Client: The target is the enamine deaminase RidA from Actinomycetes, and the binder is a nanobody.

Target sequence, numbered from its first residue: MTSTGERRFEVFGFDVPWEHAVGYSQGLRTGDLVKVSGQLSHDLDGNVLHAGNFPAQLEATLGNLDRVLSNFGAHRSDVVEVNVYIVDLRANFDAAVAGLKWYFDDHRPTNTTVGVTALAFPQQLVEVAATAILPTQP

Starting nanobody, also numbered straight through from its first residue: EVQLVESGGGLVQTGGSLRLSCTASGSDFDFFGMGWYRQVPGTQYELVAGIGILGSTRYEDSVKGRFTISRDNAKNTLYLQMNSLKPEDTGMYYCAGQSYDADGKSWGQGTQVTVSS

The two are predicted to dock like this:
Amino acid sequence: MTSTGERRFEVFGFDVPWEHAVGYSQGLRTGDLVKVSGQLSHDLDGNVLHAGNFPAQLEATLGNLDRVLSNFGAHRSDVVEVNVYIVDLRANFDAAVAGLKWYFDDHRPTNTTVGVTALAFPQQLVEVAATAILPTQP
Amino acid sequence: EVQLVESGGGLVQTGGSLRLSCTASGSDFDFFGMGWYRQVPGTQYELVAGIGILGSTRYEDSVKGRFTISRDNAKNTLYLQMNSLKPEDTGMYYCAGQSYDADGKSWGQGTQVTVSS
């Protein structure tokens, strides 16, 4: 992974099977900017958890978001934008609001929340992507 | 309608311990997450410790390692074990739960914690 010369981006992954199959990073940092790919409710082995249980999927999803943020030294209070994708938005909207308010507490990032027909896995009900800006202090 | 009732506050010497309890009545705990907040004078409440529906915990830096949050869903009770208390921990402590309704948090009435030198 480490190379000499100029690498513009630090990357992070969980090393779950679909990262290699699809060809993407879970997180990427350039300067103070951190981009987090859409997270879902998987465990460390890549199994999608909590089928049929939207609140539990959301909490697990946000836990994976924290793991990516922490790798780059970012905190949830450094998040400036979230994008939330929900299967069956009408049924799950109130739970999504509750989970995001719980997660961010007094912090209020920009937010786009939309309903979608499907996500990558059949049992997946929610996906959360984020952008964070690291503090400028040393 | 859920009502949250705190207990366990009081006066304690520096280095002492207290255990706060928060009990729900009217219905079971049906919150995305629950926590203990304390009021910073002249400002809004700060989250001291929180616990999610899957049991994940988080703590304010100043209490980490000294306070432990836990929940007993069978008893509809949230706990905060406070050890190695300092005068800076003095304040009104509130139990709150993040409701699934759009209206936000349910709050208890608070319990006073006073830590003497």

None of these proteins has been made or tested in a laboratory; the structures and the binding effects alike are computed.

Client: The first candidate changes two CDR3 residues of the starting nanobody, Q98V and Y100L. How does it fare?

Consultant: It ranks lower than the parent sequence. In the parent, Q98 touches target A98 and W102, and V98 keeps both while adding K101. Y100 rests against P55, A95 and A98, but L100 keeps only P55. Leucine probably covers less of the surface than tyrosine does, though the paired test cannot say which substitution costs more.

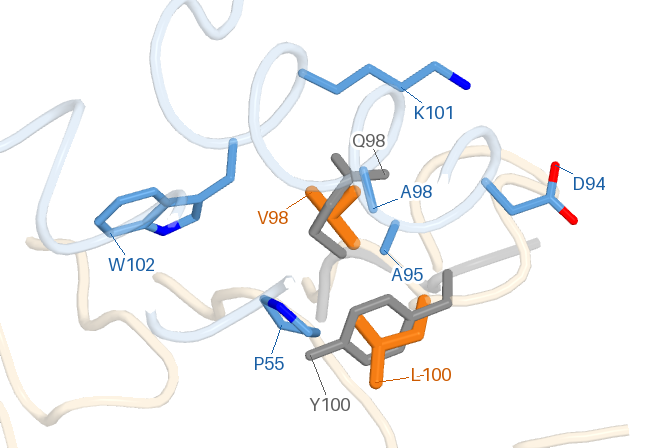
Y100L and Q98V, with the new side chains in orange, the old ones in gray, and target residues including P55, A95, A98 and W102 in blue. In every panel, a dashed line is a polar contact in that particular model; the text follows the consensus of the predictions, so the two can differ.

Client: Next, still on the starting sequence, come G33Y in CDR1 and I53Y in CDR2. What do they do?

Consultant: Together they are predicted to be strongly harmful. I53 normally sits on P55, and its backbone hydrogen-bonds to E59; G33 lies close to W102 with almost no contact. The model of the variant is too uncertain to read new contacts from. Replacing a glycine with a bulky tyrosine beside W102 may crowd the interface, but I53Y could also be responsible.

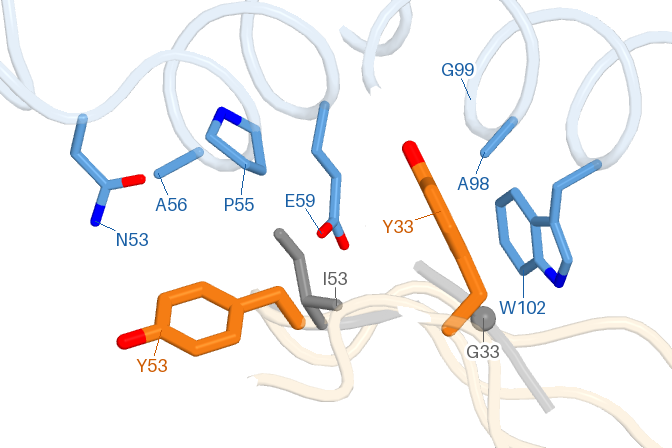
I53Y and G33Y, with target residues including P55, A56, E59 and W102.

Client: Then I51F and S56I, both in CDR2. Is this pair any easier to accommodate?

Consultant: No, predicted affinity is far lower. S56 hydrogen-bonds to E59 in the parent sequence, while I51 only grazes W102. Again there is no dependable model of the new interface. One likely problem is that isoleucine's side chain cannot form a hydrogen bond, so E59 loses a polar partner; the extra bulk of F51 is not ruled out.

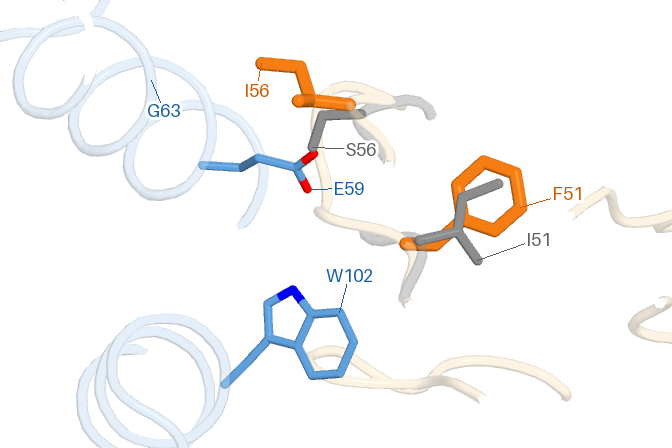
S56I and I51F laid onto the earlier design's pose, with target residues E59, G63 and W102.

Client: What about Y100W with G104R, both in CDR3?

Consultant: This candidate is predicted to destabilize the complex severely. Y100 lies against P55, A95 and A98, and G104 is just within reach of K101. The predicted pose is unreliable, so the fate of those contacts is unknown. R104 would bring a positive charge towards the positively charged K101, which is a plausible penalty, but the larger W100 may matter as much.

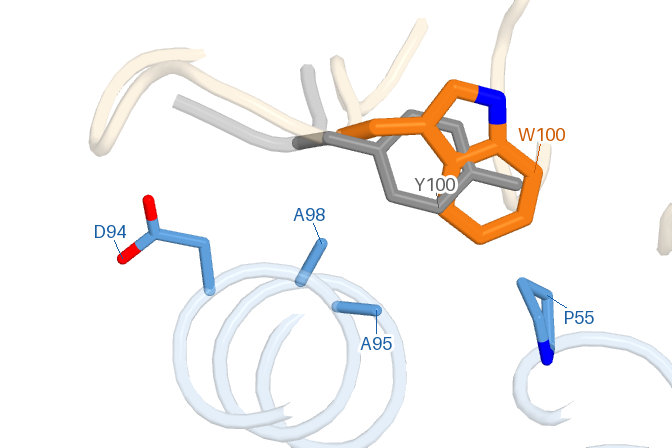
Y100W, with target residues P55, D94, A95 and A98.

Client: Now three at once: L54I in CDR2, with Y100L and D103A in CDR3. Where does that land?

Consultant: It ranks higher, and all three substitutions carry forward into the parent sequence. I54 preserves everything L54 does: contact with H50, A56, E59 and A60, and a backbone hydrogen bond to E59. L100 touches P55 alone, but its backbone now hydrogen-bonds to the backbone of A95. A103, like D103, stays at the edge of K101. G55 also gains a backbone hydrogen bond to E59, while R58 loses contact with W102. The gain belongs to the trio, but it does show that L100 can be tolerated when Q98 is kept.

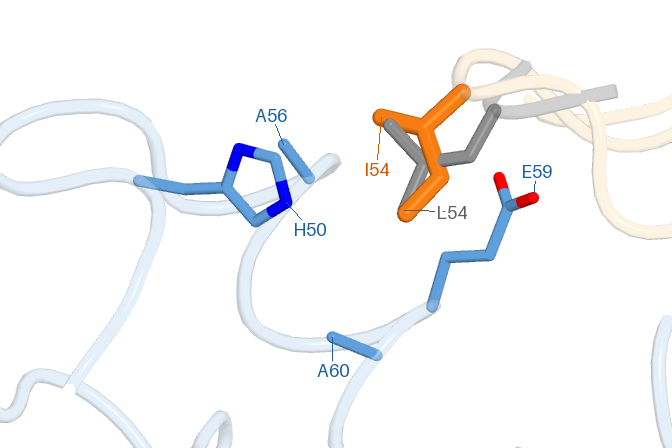
L54I, with target residues H50, A56, E59 and A60.

Client: On that new parent sequence, consider F32L in CDR1 with I53L and G55T in CDR2.

Consultant: Predicted affinity is far lower. F32 reaches P55, L58, E59, A98, G99 and W102, whereas L32 keeps only P55 and A98. L53 holds its place and adds A56. T55 loses the backbone hydrogen bond that G55 makes to E59. That loss may be important, since a side chain at 55 could disturb the close backbone approach, but the three effects are not separated.

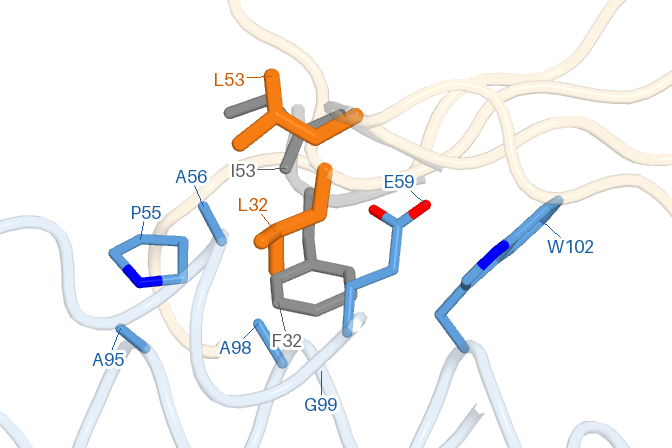
F32L and I53L, with target residues including P55, A56, E59, A98 and W102.

Client: A single substitution next: G52S, in CDR2.

Consultant: It ranks lower. S52 gains a hydrogen bond and closer contact with E59, and R58 regains W102. Against that, Y37 loses its hydrogen bond to D105, I53 its backbone hydrogen bond to E59, and I54 its contact with H50. The new polar contact seems to come at the expense of its neighbors.

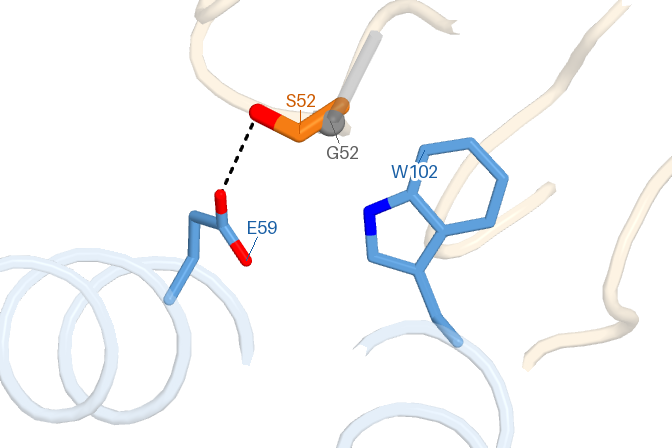
G52S, with target residues E59 and W102.

Client: And G33P, I53G and G55L together?

Consultant: They are predicted to be strongly harmful. The parent sequence has I53 against P55, with backbone hydrogen bonds from both I53 and G55 to E59. No trustworthy pose replaces that arrangement. G53 has no side chain to cover P55, which probably hurts, though P33 and L55 are equally open to blame.

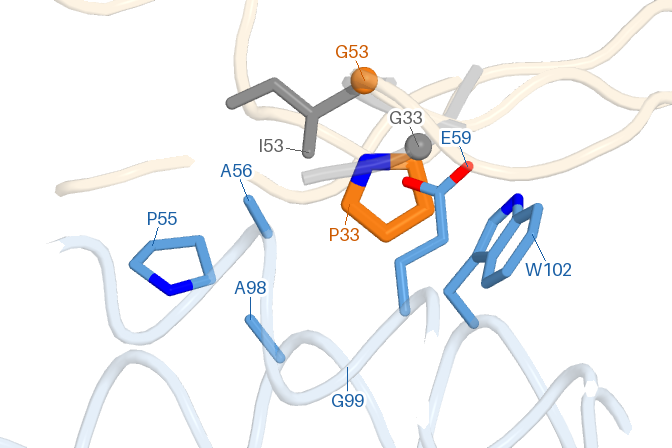
I53G and G33P laid onto the earlier design's pose, with target residues including P55, A56, E59 and W102.

Client: How does the parent sequence take G33V with I54R?

Consultant: Badly: the pair is predicted to destabilize the complex by a large margin. I54 nestles among H50, A56, E59 and A60, and the variant yields no clear picture of what follows. A charged arginine is likely a poor match for the nonpolar A56 and A60, even with acidic E59 nearby. V33 also adds bulk near W102, so the cause stays shared.

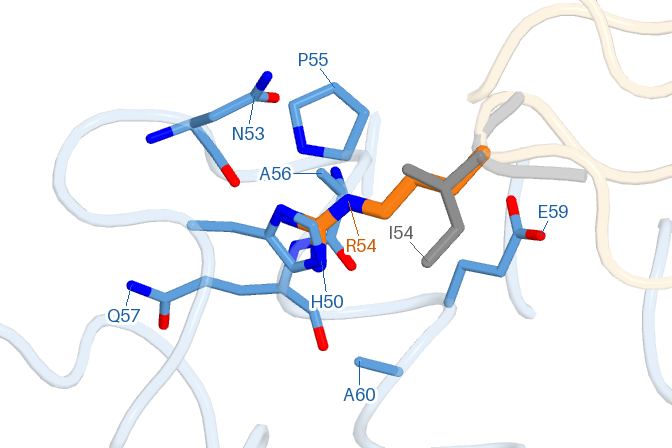
I54R laid onto the earlier design's pose, with target residues including H50, A56, E59 and A60.

Client: Back to CDR3, with L100W and D101I.

Consultant: This candidate ranks far lower, even though W100 touches more of the target: P55, L58, E59, G99 and W102. L100's backbone hydrogen bond to A95 is gone, and F32 gives up P55, L58 and E59. The large indole appears to take over F32's ground rather than add to it. I101 finds no lasting contact, where D101 at least skirts D94. The contacts alone do not account for so large a drop.

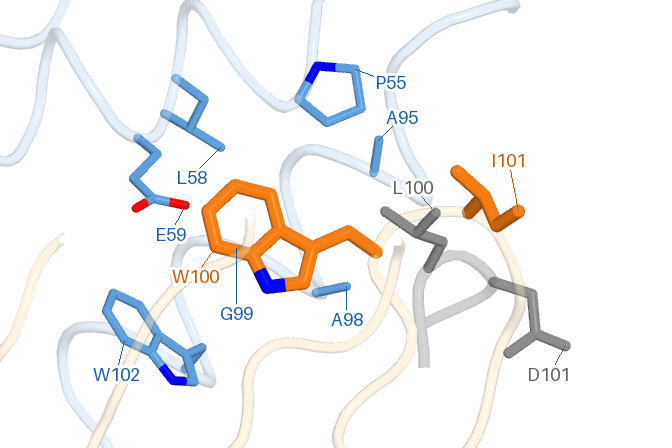
L100W and D101I, with target residues including P55, L58, E59, A95 and W102.

Client: Then F32A, alone, in CDR1.

Consultant: Predicted affinity is higher, and F32A joins the parent sequence. That is surprising on contacts: F32 touches P55, L58, E59, A98, G99 and W102, while A32 keeps only A98. R58 does recover its contact with W102. Perhaps the smaller side chain relieves crowding, but the contact changes do not really explain the gain.

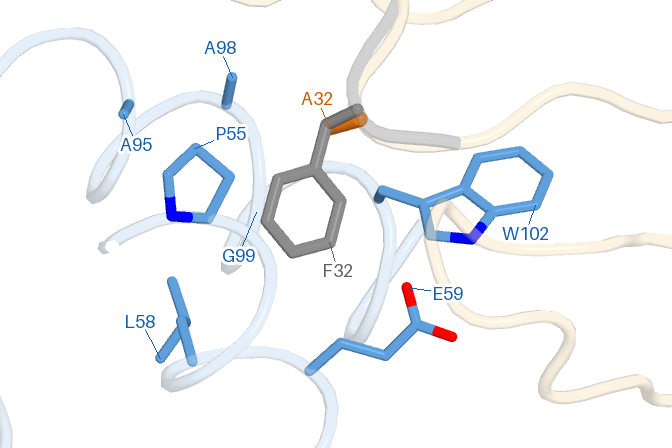
F32A, with target residues including P55, L58, E59, A98 and W102.

Client: What does D101E do, also alone, in CDR3?

Consultant: It is predicted to be harmful. E101 stays at the margin of D94, just as D101 does. L100 gains A95, but A102 loses both D94 and V97. The charge is unchanged, so the extra length of glutamate may be what disturbs the neighboring fit.

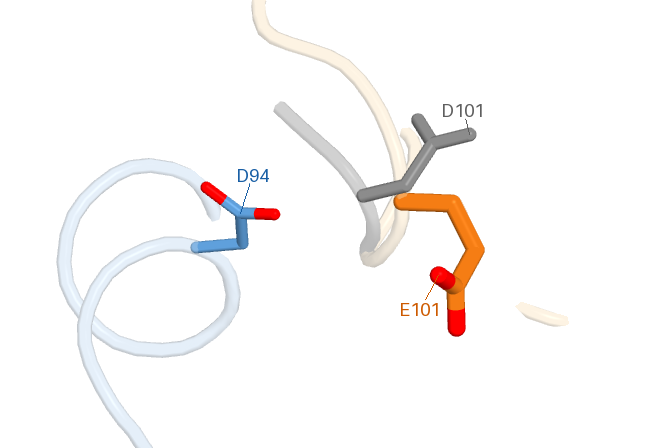
D101E, with target residue D94.

Client: Three more together: S56R and R58H in CDR2, and A102K in CDR3.

Consultant: The candidate ranks lower than the parent sequence. R56 gains a salt bridge with D66, but sits near R67, which carries the same charge, and the side-chain hydrogen bond from S56 to E59 disappears. H58 still touches R76 but loses W102 and the hydrogen bonds R58 makes to the backbone of W102 and Y103. K102 drops A102's contacts with D94 and V97. One new salt bridge probably does not repay all these losses.

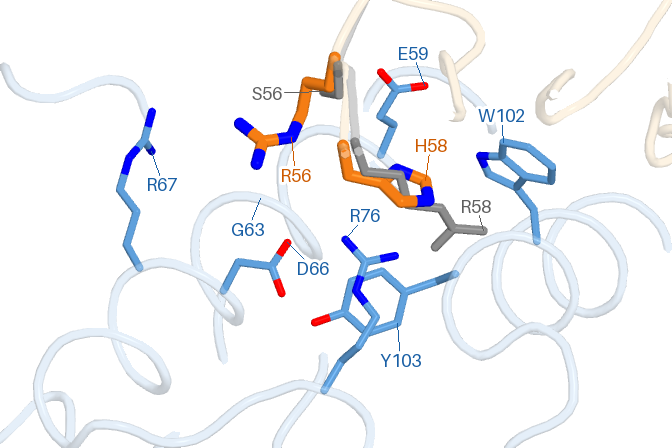
S56R and R58H, with target residues including E59, D66, R67, R76 and W102.

Client: What if CDR1 takes A32I and G33A?

Consultant: Predicted affinity falls far below the parent's. I32 loses A32's contact with A98. A33 now presses on W102, while R58 and Q98 both lose that residue. L100 regains its backbone hydrogen bond to A95, without rescuing the result. Even a small methyl group at 33 may intrude on space the neighbors use, though I32 could contribute.

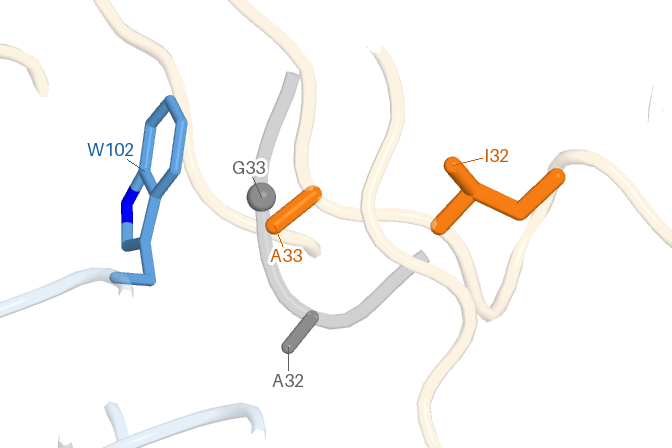
A32I and G33A, with the old binder laid onto the new pose and target residue W102.

Client: Now D28I in CDR1 with I53Y in CDR2.

Consultant: The pair is predicted to stabilize the complex, and both substitutions enter the parent sequence. Y53 keeps P55 and the backbone hydrogen bond to E59, and adds A56; L100 gains A95. S56 and R58 lose some contact with E59 and R76. Neither D28 nor I28 touches the target steadily. Tyrosine's broader aromatic face is a likely contributor, but D28I has not been tested apart from it.

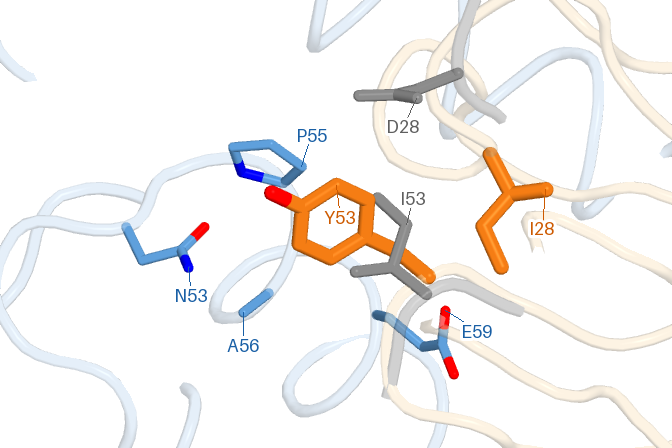
I53Y and D28I, with target residues N53, P55, A56 and E59.

Client: Last, G33Y in CDR1 with Y53E and S56N in CDR2.

Consultant: They rank far lower. E53 keeps the backbone hydrogen bond to E59 but loses P55 and A56, where a charged side chain is probably a poor substitute for an aromatic one. N56 still hydrogen-bonds to E59. Y33 gains A98, G99 and W102, yet A32 loses A98, and Q98 loses K101 and W102. The separate shares remain unknown.

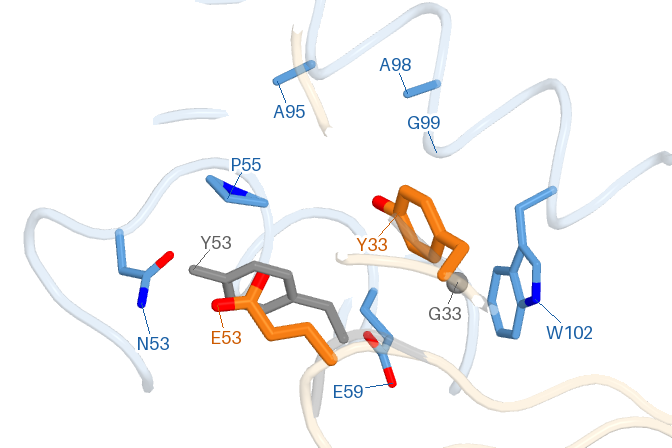
Y53E and G33Y, with target residues including P55, E59, A98, G99 and W102.

Client: Which sequence finishes on top?

Consultant: The parent sequence going into that last comparison, which carries D28I, F32A, I53Y, L54I, Y100L and D103A. Its predicted affinity is far higher than the starting nanobody's.

Best design: EVQLVESGGGLVQTGGSLRLSCTASGSIFDFAGMGWYRQVPGTQYELVAGIGYIGSTRYEDSVKGRFTISRDNAKNTLYLQMNSLKPEDTGMYYCAGQSLDAAGKSWGQGTQVTVSS

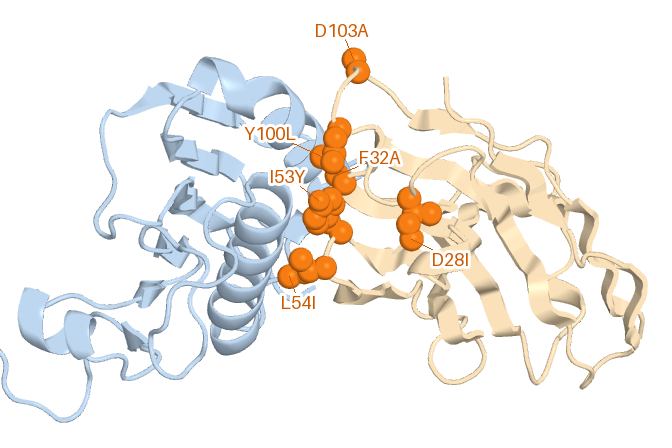
The whole final complex, with the target in pale blue, the nanobody in pale orange, and side chains that differ from the start as orange spheres.

Client: So what does this target want from a binder?

Consultant: The predictions favor a CDR2 that lies along the helix residues P55, A56, E59 and A60. Position 53 suits a broad, uncharged side chain such as tyrosine, and 54 a branched nonpolar one such as isoleucine. Glycine at 55 lets the backbone meet E59, and serine at 56 adds a side-chain hydrogen bond. R58 is worth keeping for W102 and Y103.

In CDR3, Q98 serves A98, K101 and W102, while leucine at 100 covers P55 and A95. Alanine at 32 works better than phenylalanine.

What to avoid is less certain wherever substitutions came together. Every candidate that fills G33 ranks far lower, but always with a partner change. The same doubt covers tryptophan at 100, charge at 53 or 54, and side chains at 55. G52S and D101E, each tested alone, are clearer warnings: a new contact, or an unchanged charge, is no guarantee of a better predicted fit.